Mutating a minibinder against a Pithovirus leucine-rich repeat protein

The target is a leucine-rich repeat protein from Pithovirus LCPAC101, possibly a single domain of it.

Target sequence: MDIADSQLDSNIVDDMFIEVCKNLDFDNLLNLQLLSKYNKYLIRKTKWSHTDVKLKNNTDINDKVIYLATNFNFMKYNLNGCYDITDESVEMLSNVHSSKLLECYRITDKSVKMLGNVHSLNLSGCDKITDEILKTLRDKGVIIDK

Starting binder sequence: DSKERAEEVADVTMDIVKELGLENEDEDILSRMLFIFLSIAAMKNPDATAEELRQLGIDFIKENRQ

Predicted complex (target, then binder):
């Protein structure tokens, strides 16, 4: 079974590669896309449950979050202090495990209402989020720091 | 720390892949095996320099490329 044997060996190598990649921060993980077209595909399709996407605020922050959420499966975002982040990019995070949004002053109920499937959120200092939406999310089981 | 060591191994891996031309479809899997191999070698040899890891990686590819 040449094809079946080749597929099994490739899956084992791919699993070992992913396990080693868990030790990289997200920037270096993205750089490994350059190894090949297949490595780019593998990194983009893999669910990264351990890797923390920690970003600094800048004028491109919304475009960067949209890019990452569109092209990858990162499960943990740390956007604390990203005060230029808006509803447009946060709406893209509805499927993540956790999102830290400390002092993200511009986000509103519009994006946060979409986060009902997230496991945990830090929304401290997000003054535009109503108590009504916080209650709704907590009723869905979301763990919220506010 | 271990994150800095892992980043060093990733950089050495990318350099070898470019030098030996492993980006093609037939040898693509060797680039992943190389990263795994060097990651283990770096763990077992915490004092190994980047140049020592590079030589180990080049030797690994030559042995597995046939």
């Amino acid at each position: 079974m040449d094809i079946a044997d080749s597929q099994l060996d490739s899956n084992i190598v791919d699993d070992m590669f992913i396990e080693v990649c868990k030790n990289l921060d997200f920037d270096n993980l993205l750089n490994l896309q350059l190894l090949s077209k297949y490595n780019k595909y593998l990194i983009r399709k893999t669910k990264w449950s351990h890797t923390d996407v920690k970003l600094k605020n800048n004028t491109d922050i919304n475009d960067k979050v949209i890019y990452l959420a569109t092209n990858f499966n990162f499960m943990k975002y740390n956007l604390n202090g990203c005060y230029d982040i808006t509803d447009e990019s946060v709406e893209m995070l509805s499927n993540v495990h956790s999102s830290k949004l400390l002092e993200c002053y511009r986000i509103t109920d519009k994006s946060v209402k979409m986060l009902g499937n997230v496991h945990s959120l830090n929304l401290s200092g997000c003054d535009k989020i109503t108590d009504e939406i916080l209650k709704t999310l907590r009723d869905k089981g979301v763990i919220i720091d506010k | 720390d271990s994150k800095e060591r892992a980043e060093e191994v990733a950089d050495v891996t990318m350099d070898i892949v470019k030098e030996l031309g492993l980006e093609n479809e037939d040898e693509d899997i060797l680039s992943r095996m190389l990263f795994i191999f060097l990651s283990i070698a770096a763990m077992k040899n915490p004092d190994a320099t980047a140049e020592e890891l590079r030589q180990l990686g080049i030797d690994f590819i030559k042995e597995n490329r046939q």

Binding was never measured, so every structure and effect described here is a computed prediction.

What does D28H do in the binder's second helix?

Prediction: Binding is essentially unchanged. The aspartate rests against target S36, whereas histidine leans on target Y38, and binder S31 loses its hydrogen bond to target N39. Exchanging one contact for another brings no clear gain. The starting design remains the template, the best design so far and the basis for the next variant.

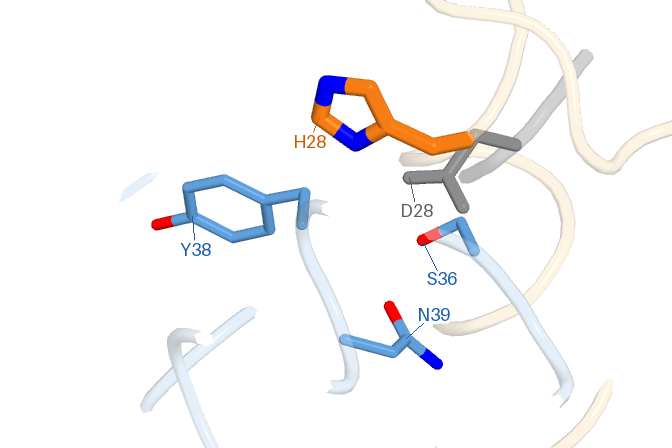
D28H near target S36, Y38 and N39, with the old side chain in gray, the new one in orange and target residues in blue. In every panel, a dashed line is a polar contact in that particular model; some don't hold up in repeat predictions, and the text doesn't count them.

How does E23I, in the loop between the binder's first two helices, affect binding?

Prediction: This variant comes out behind and is dropped. The glutamate only grazes target L35 and S36, and isoleucine makes no lasting contact. So small a change in contacts does not explain the setback.

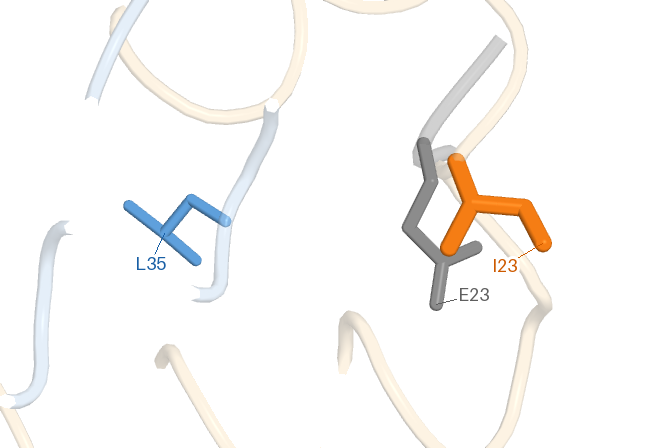
E23I beside target L35.

What happens with E7N in the binder's first helix?

Prediction: The modelled interface improves. The glutamate hydrogen-bonds to target N28 but holds its negative charge close to that of target D25. Asparagine keeps the bond to N28 and adds hydrogen bonds to the side chain and backbone of D25. A neutral amide probably suits this spot because it removes the repulsion and can donate hydrogen bonds. E7N joins the template.

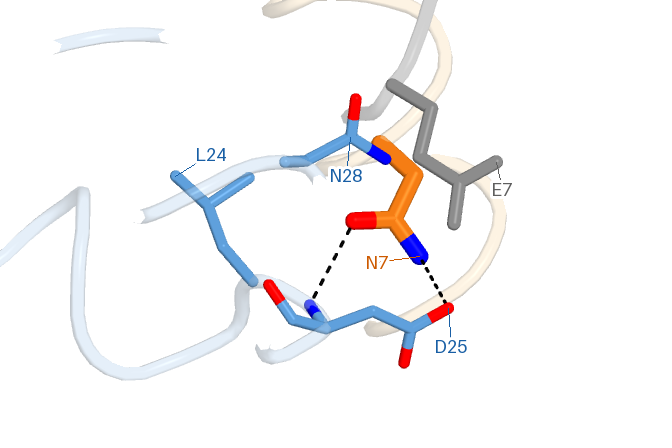
E7N with target L24, D25 and N28.

What is the effect of F35Y in the binder's second helix?

Prediction: Binding stays about level, so the template keeps F35. Both rings lie against the same largely hydrophobic patch of target F17, V20, C21, L24 and L32. Tyrosine's hydroxyl appears to be tolerated, but it finds no hydrogen-bond partner on the target.

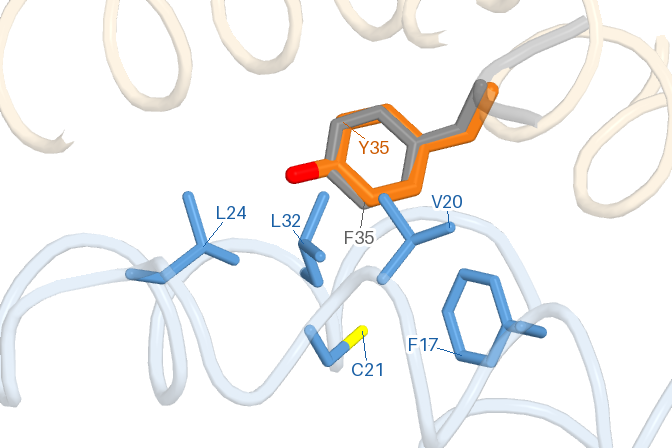
F35Y among target F17, V20, C21, L24 and L32.

How does the charge reversal D11K fare in the binder's first helix?

Prediction: Affinity hardly moves, and the mutation is left out. Aspartate and lysine both just brush target N28, which suggests that this position is too peripheral for its charge to matter much.

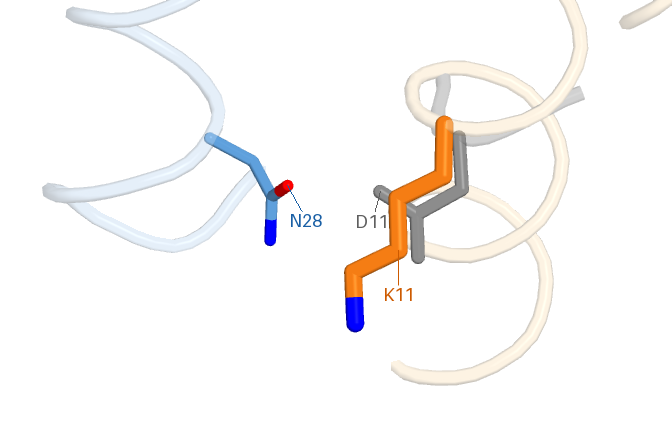
D11K near target N28.

What follows from combining N7L in the binder's first helix with L56I in its third?

Prediction: Binding is much weaker, and neither mutation is kept. Leucine's side chain cannot form the hydrogen bonds that N7 makes to target D25 and N28, and it only skims target N28 and N31. Binder position 56 has no stable target contact with either residue. The lost polar bonds are the likelier cause, although an effect of L56I on the binder's fold cannot be excluded.

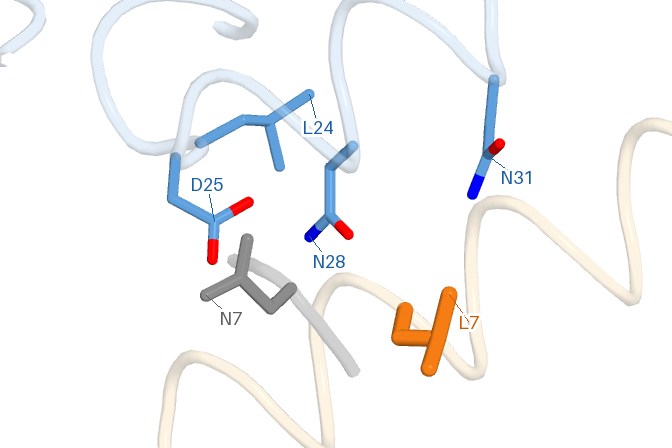
N7L with target L24, D25, N28 and N31.

What does I36P do in the binder's second helix?

Prediction: The modelled interface deteriorates sharply, and the template keeps I36. Isoleucine nestles against target V13, M16 and F17, but the proline variant cannot be placed reliably on the target. Proline lacks the backbone NH that helical hydrogen bonding needs, so it may distort the helix as well as remove hydrophobic contact.

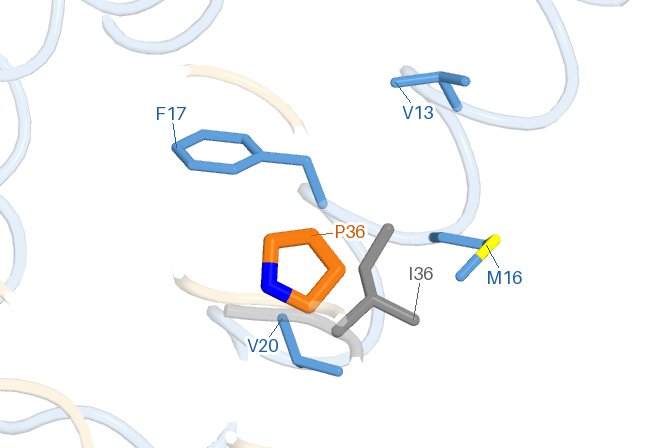
I36P at target V13, M16, F17 and V20.

How does N64R, near the end of the binder's third helix, change things?

Prediction: Affinity increases. Asparagine makes no lasting contact, while the longer arginine reaches a loop near the target's N-terminus, touching A4 and hydrogen-bonding to its backbone. That reach plausibly explains the gain, perhaps helped by hydrogen bonds that appear from binder D28 to target S36 and from binder S31 to target N39. N64R is carried forward.

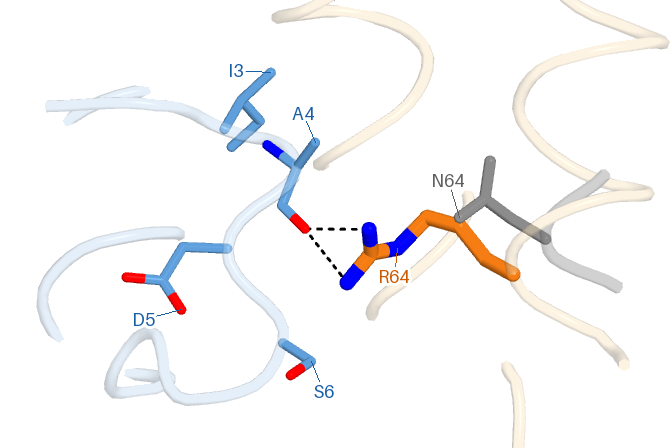
N64R alongside target I3, A4, D5 and S6.

What happens with F60I, also in the binder's third helix?

Prediction: This variant falls far behind and is discarded. Phenylalanine sits against target A4, but the smaller isoleucine loses touch with the target. Binder I36 also loses contact with target I3, and binder I29 with target S10. The ring may therefore support packing beyond its own contact.

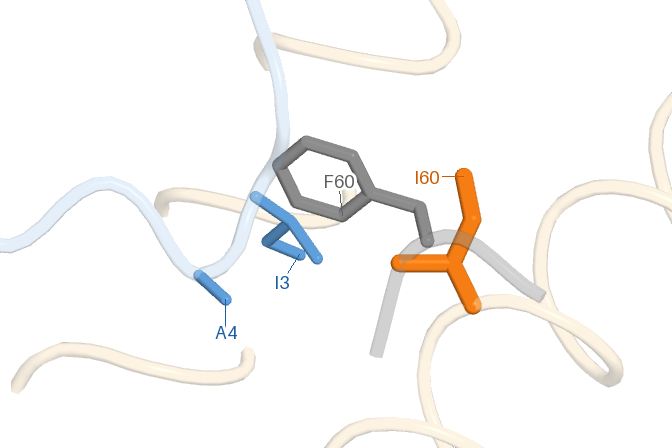
F60I next to target I3 and A4.

How does R64Y fare in the same binder helix?

Prediction: The mutation diminishes binding, so R64 stays. Tyrosine keeps neither the contact with target A4 nor the hydrogen bond to its backbone, and binder M33 and I36 lose their hold on target I3. Since asparagine also fails to engage the loop, arginine's long, flexible hydrogen-bond donor seems the best fit of the three.

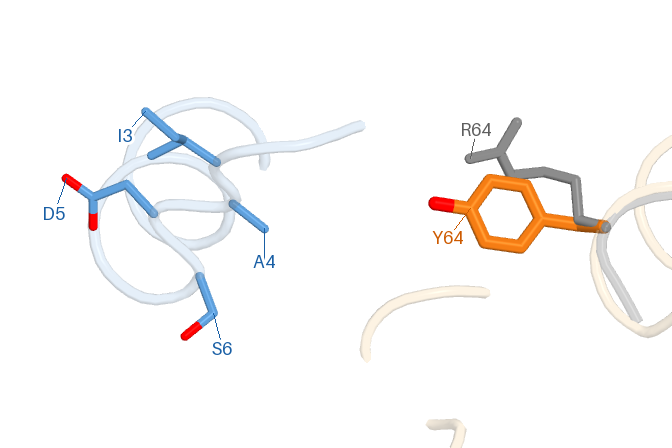
R64Y alongside target I3, A4, D5 and S6.

What does the charge reversal E63K do at the neighboring binder position?

Prediction: Binding is much the same, and the template is unchanged. Neither glutamate nor lysine steadily touches the target, so a positive charge in this region does not appear to be enough on its own.

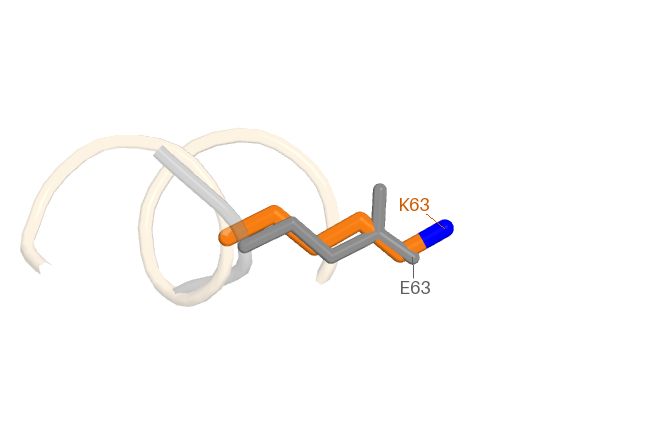
E63K, with no target residue close enough to be drawn.

What is the effect of E23Q in the binder's loop?

Prediction: The variant roughly ties with the template and is not adopted. Where glutamate merely grazes target L35 and S36, glutamine hydrogen-bonds to the backbone of target L34. Binder D28 meanwhile loses its bond to target S36, which may offset the gain.

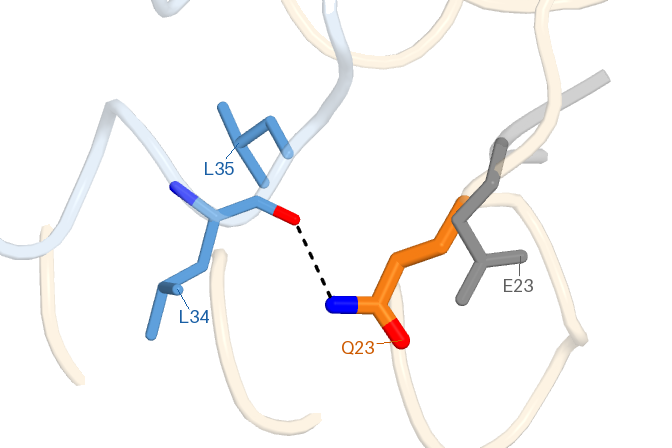
E23Q beside target L34 and L35.

What happens when E23Q is paired with S39V in the binder's second helix?

Prediction: Affinity holds about steady, and both mutations are set aside. Glutamine again bonds to the backbone of target L34, and valine meets target V20 just as serine does. The more hydrophobic side chain finds no new partner and offers no evident advantage.

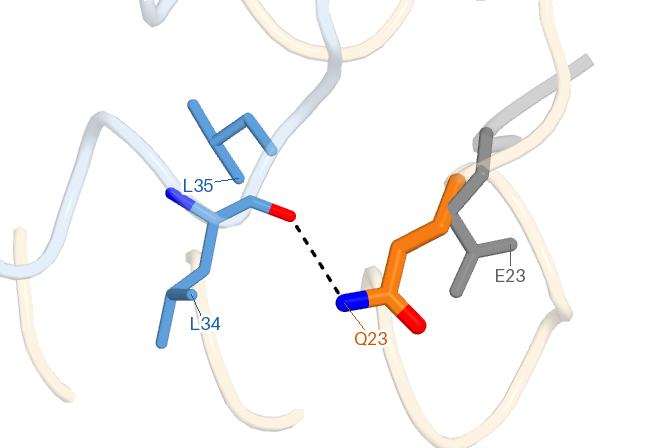
E23Q, from the paired variant, with target L34 and L35.

How do E23F in the binder's loop and F35L in its second helix fare together?

Prediction: Binding is stronger, and both mutations enter the template. F23 lies against target L35, turning a glancing contact into a hydrophobic one. The smaller leucine at binder position 35 keeps target F17 and V20 but gives up C21, L24 and L32, while binder N7 and A10 gain contact with target L24. The first helix may be settling into the freed space. Neither mutation is tested alone, so the credit belongs to the pair.

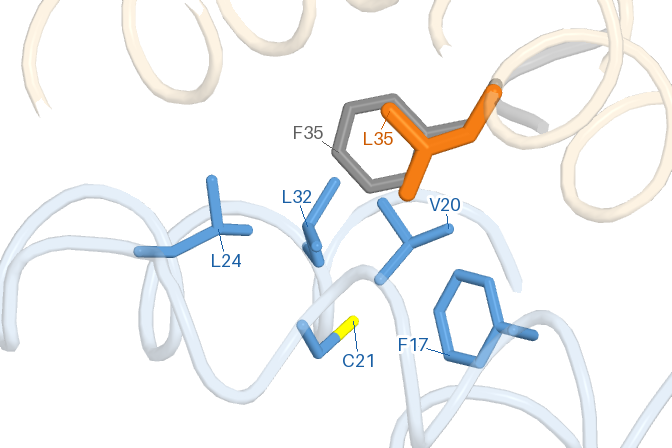
F35L among target F17, V20, C21, L24 and L32.

What does I61V do in the binder's third helix?

Prediction: There is no appreciable change, and I61 stays. Neither side chain makes lasting contact with the target, and the binder seems to tolerate the missing carbon. Binder F23 picks up a contact with target L34, without clear benefit.

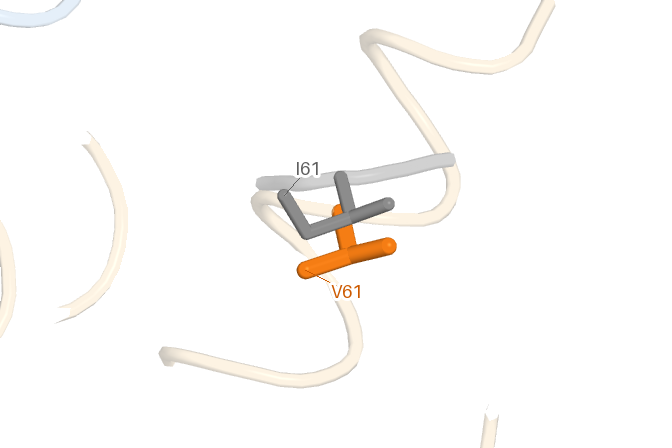
I61V, with no target residue near enough to be drawn.

What follows from combining M33K and F37L in the binder's second helix?

Prediction: The pair comes out about even with the template and is not kept. Lysine preserves methionine's contacts with target I3 and V13, presumably through its long carbon chain, and adds a hydrogen bond to the backbone of target D5. Leucine touches target I3 as phenylalanine does. Both changes may be neutral, or their effects may cancel.

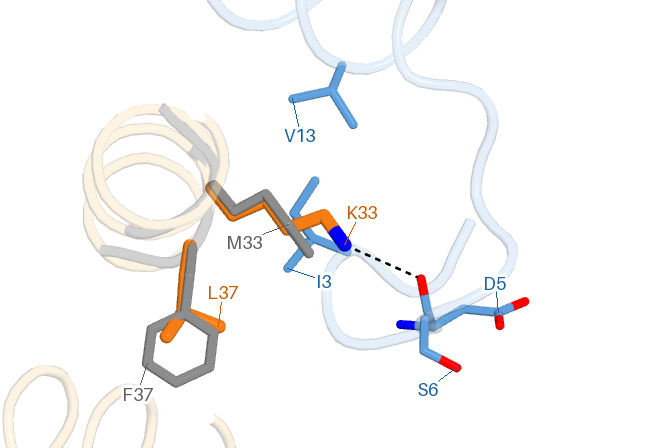
M33K and F37L with target I3, D5, S6 and V13.

Which design is best overall?

The template carrying E7N, E23F, F35L and N64R comes out far ahead of the starting design in the prediction, and its interface is modelled with confidence.

Final binder sequence: DSKERANEVADVTMDIVKELGLFNEDEDILSRMLLIFLSIAAMKNPDATAEELRQLGIDFIKERRQ

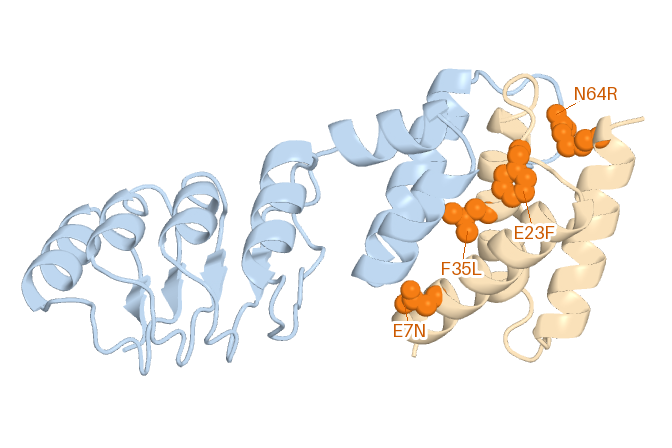
The whole final complex, with the target in pale blue, the binder in pale orange and side chains that differ from the start as orange spheres.

What does this target want from a binder?

The predictions favor a hydrophobic core carried by an unbroken second helix. Binder I29, M33, L35, I36 and F37 together cover target I3, V13, M16, F17 and V20, while binder M14, V17 and F23 gather around target L35. Among the polar contacts, binder R32 forms a salt bridge with target D14 and joins binder S31 in hydrogen-bonding to target N39. Several of these positions are never varied, so their importance is inferred from contacts alone.

The variants point to a neutral amide at binder position 7, facing target D25 and N28, and to phenylalanine at 23 paired with leucine at 35. Near the target's N-terminal loop they favor phenylalanine at binder position 60 and arginine at 64, although the arginine's bond to target A4 is not among the final model's steady contacts.

The predictions argue against proline at binder position 36, isoleucine at 23 or 60, tyrosine at 64, and an acidic or probably a hydrophobic side chain at 7. The mutations tried at binder positions 11, 28, 39, 61 and 63 make little difference to predicted binding.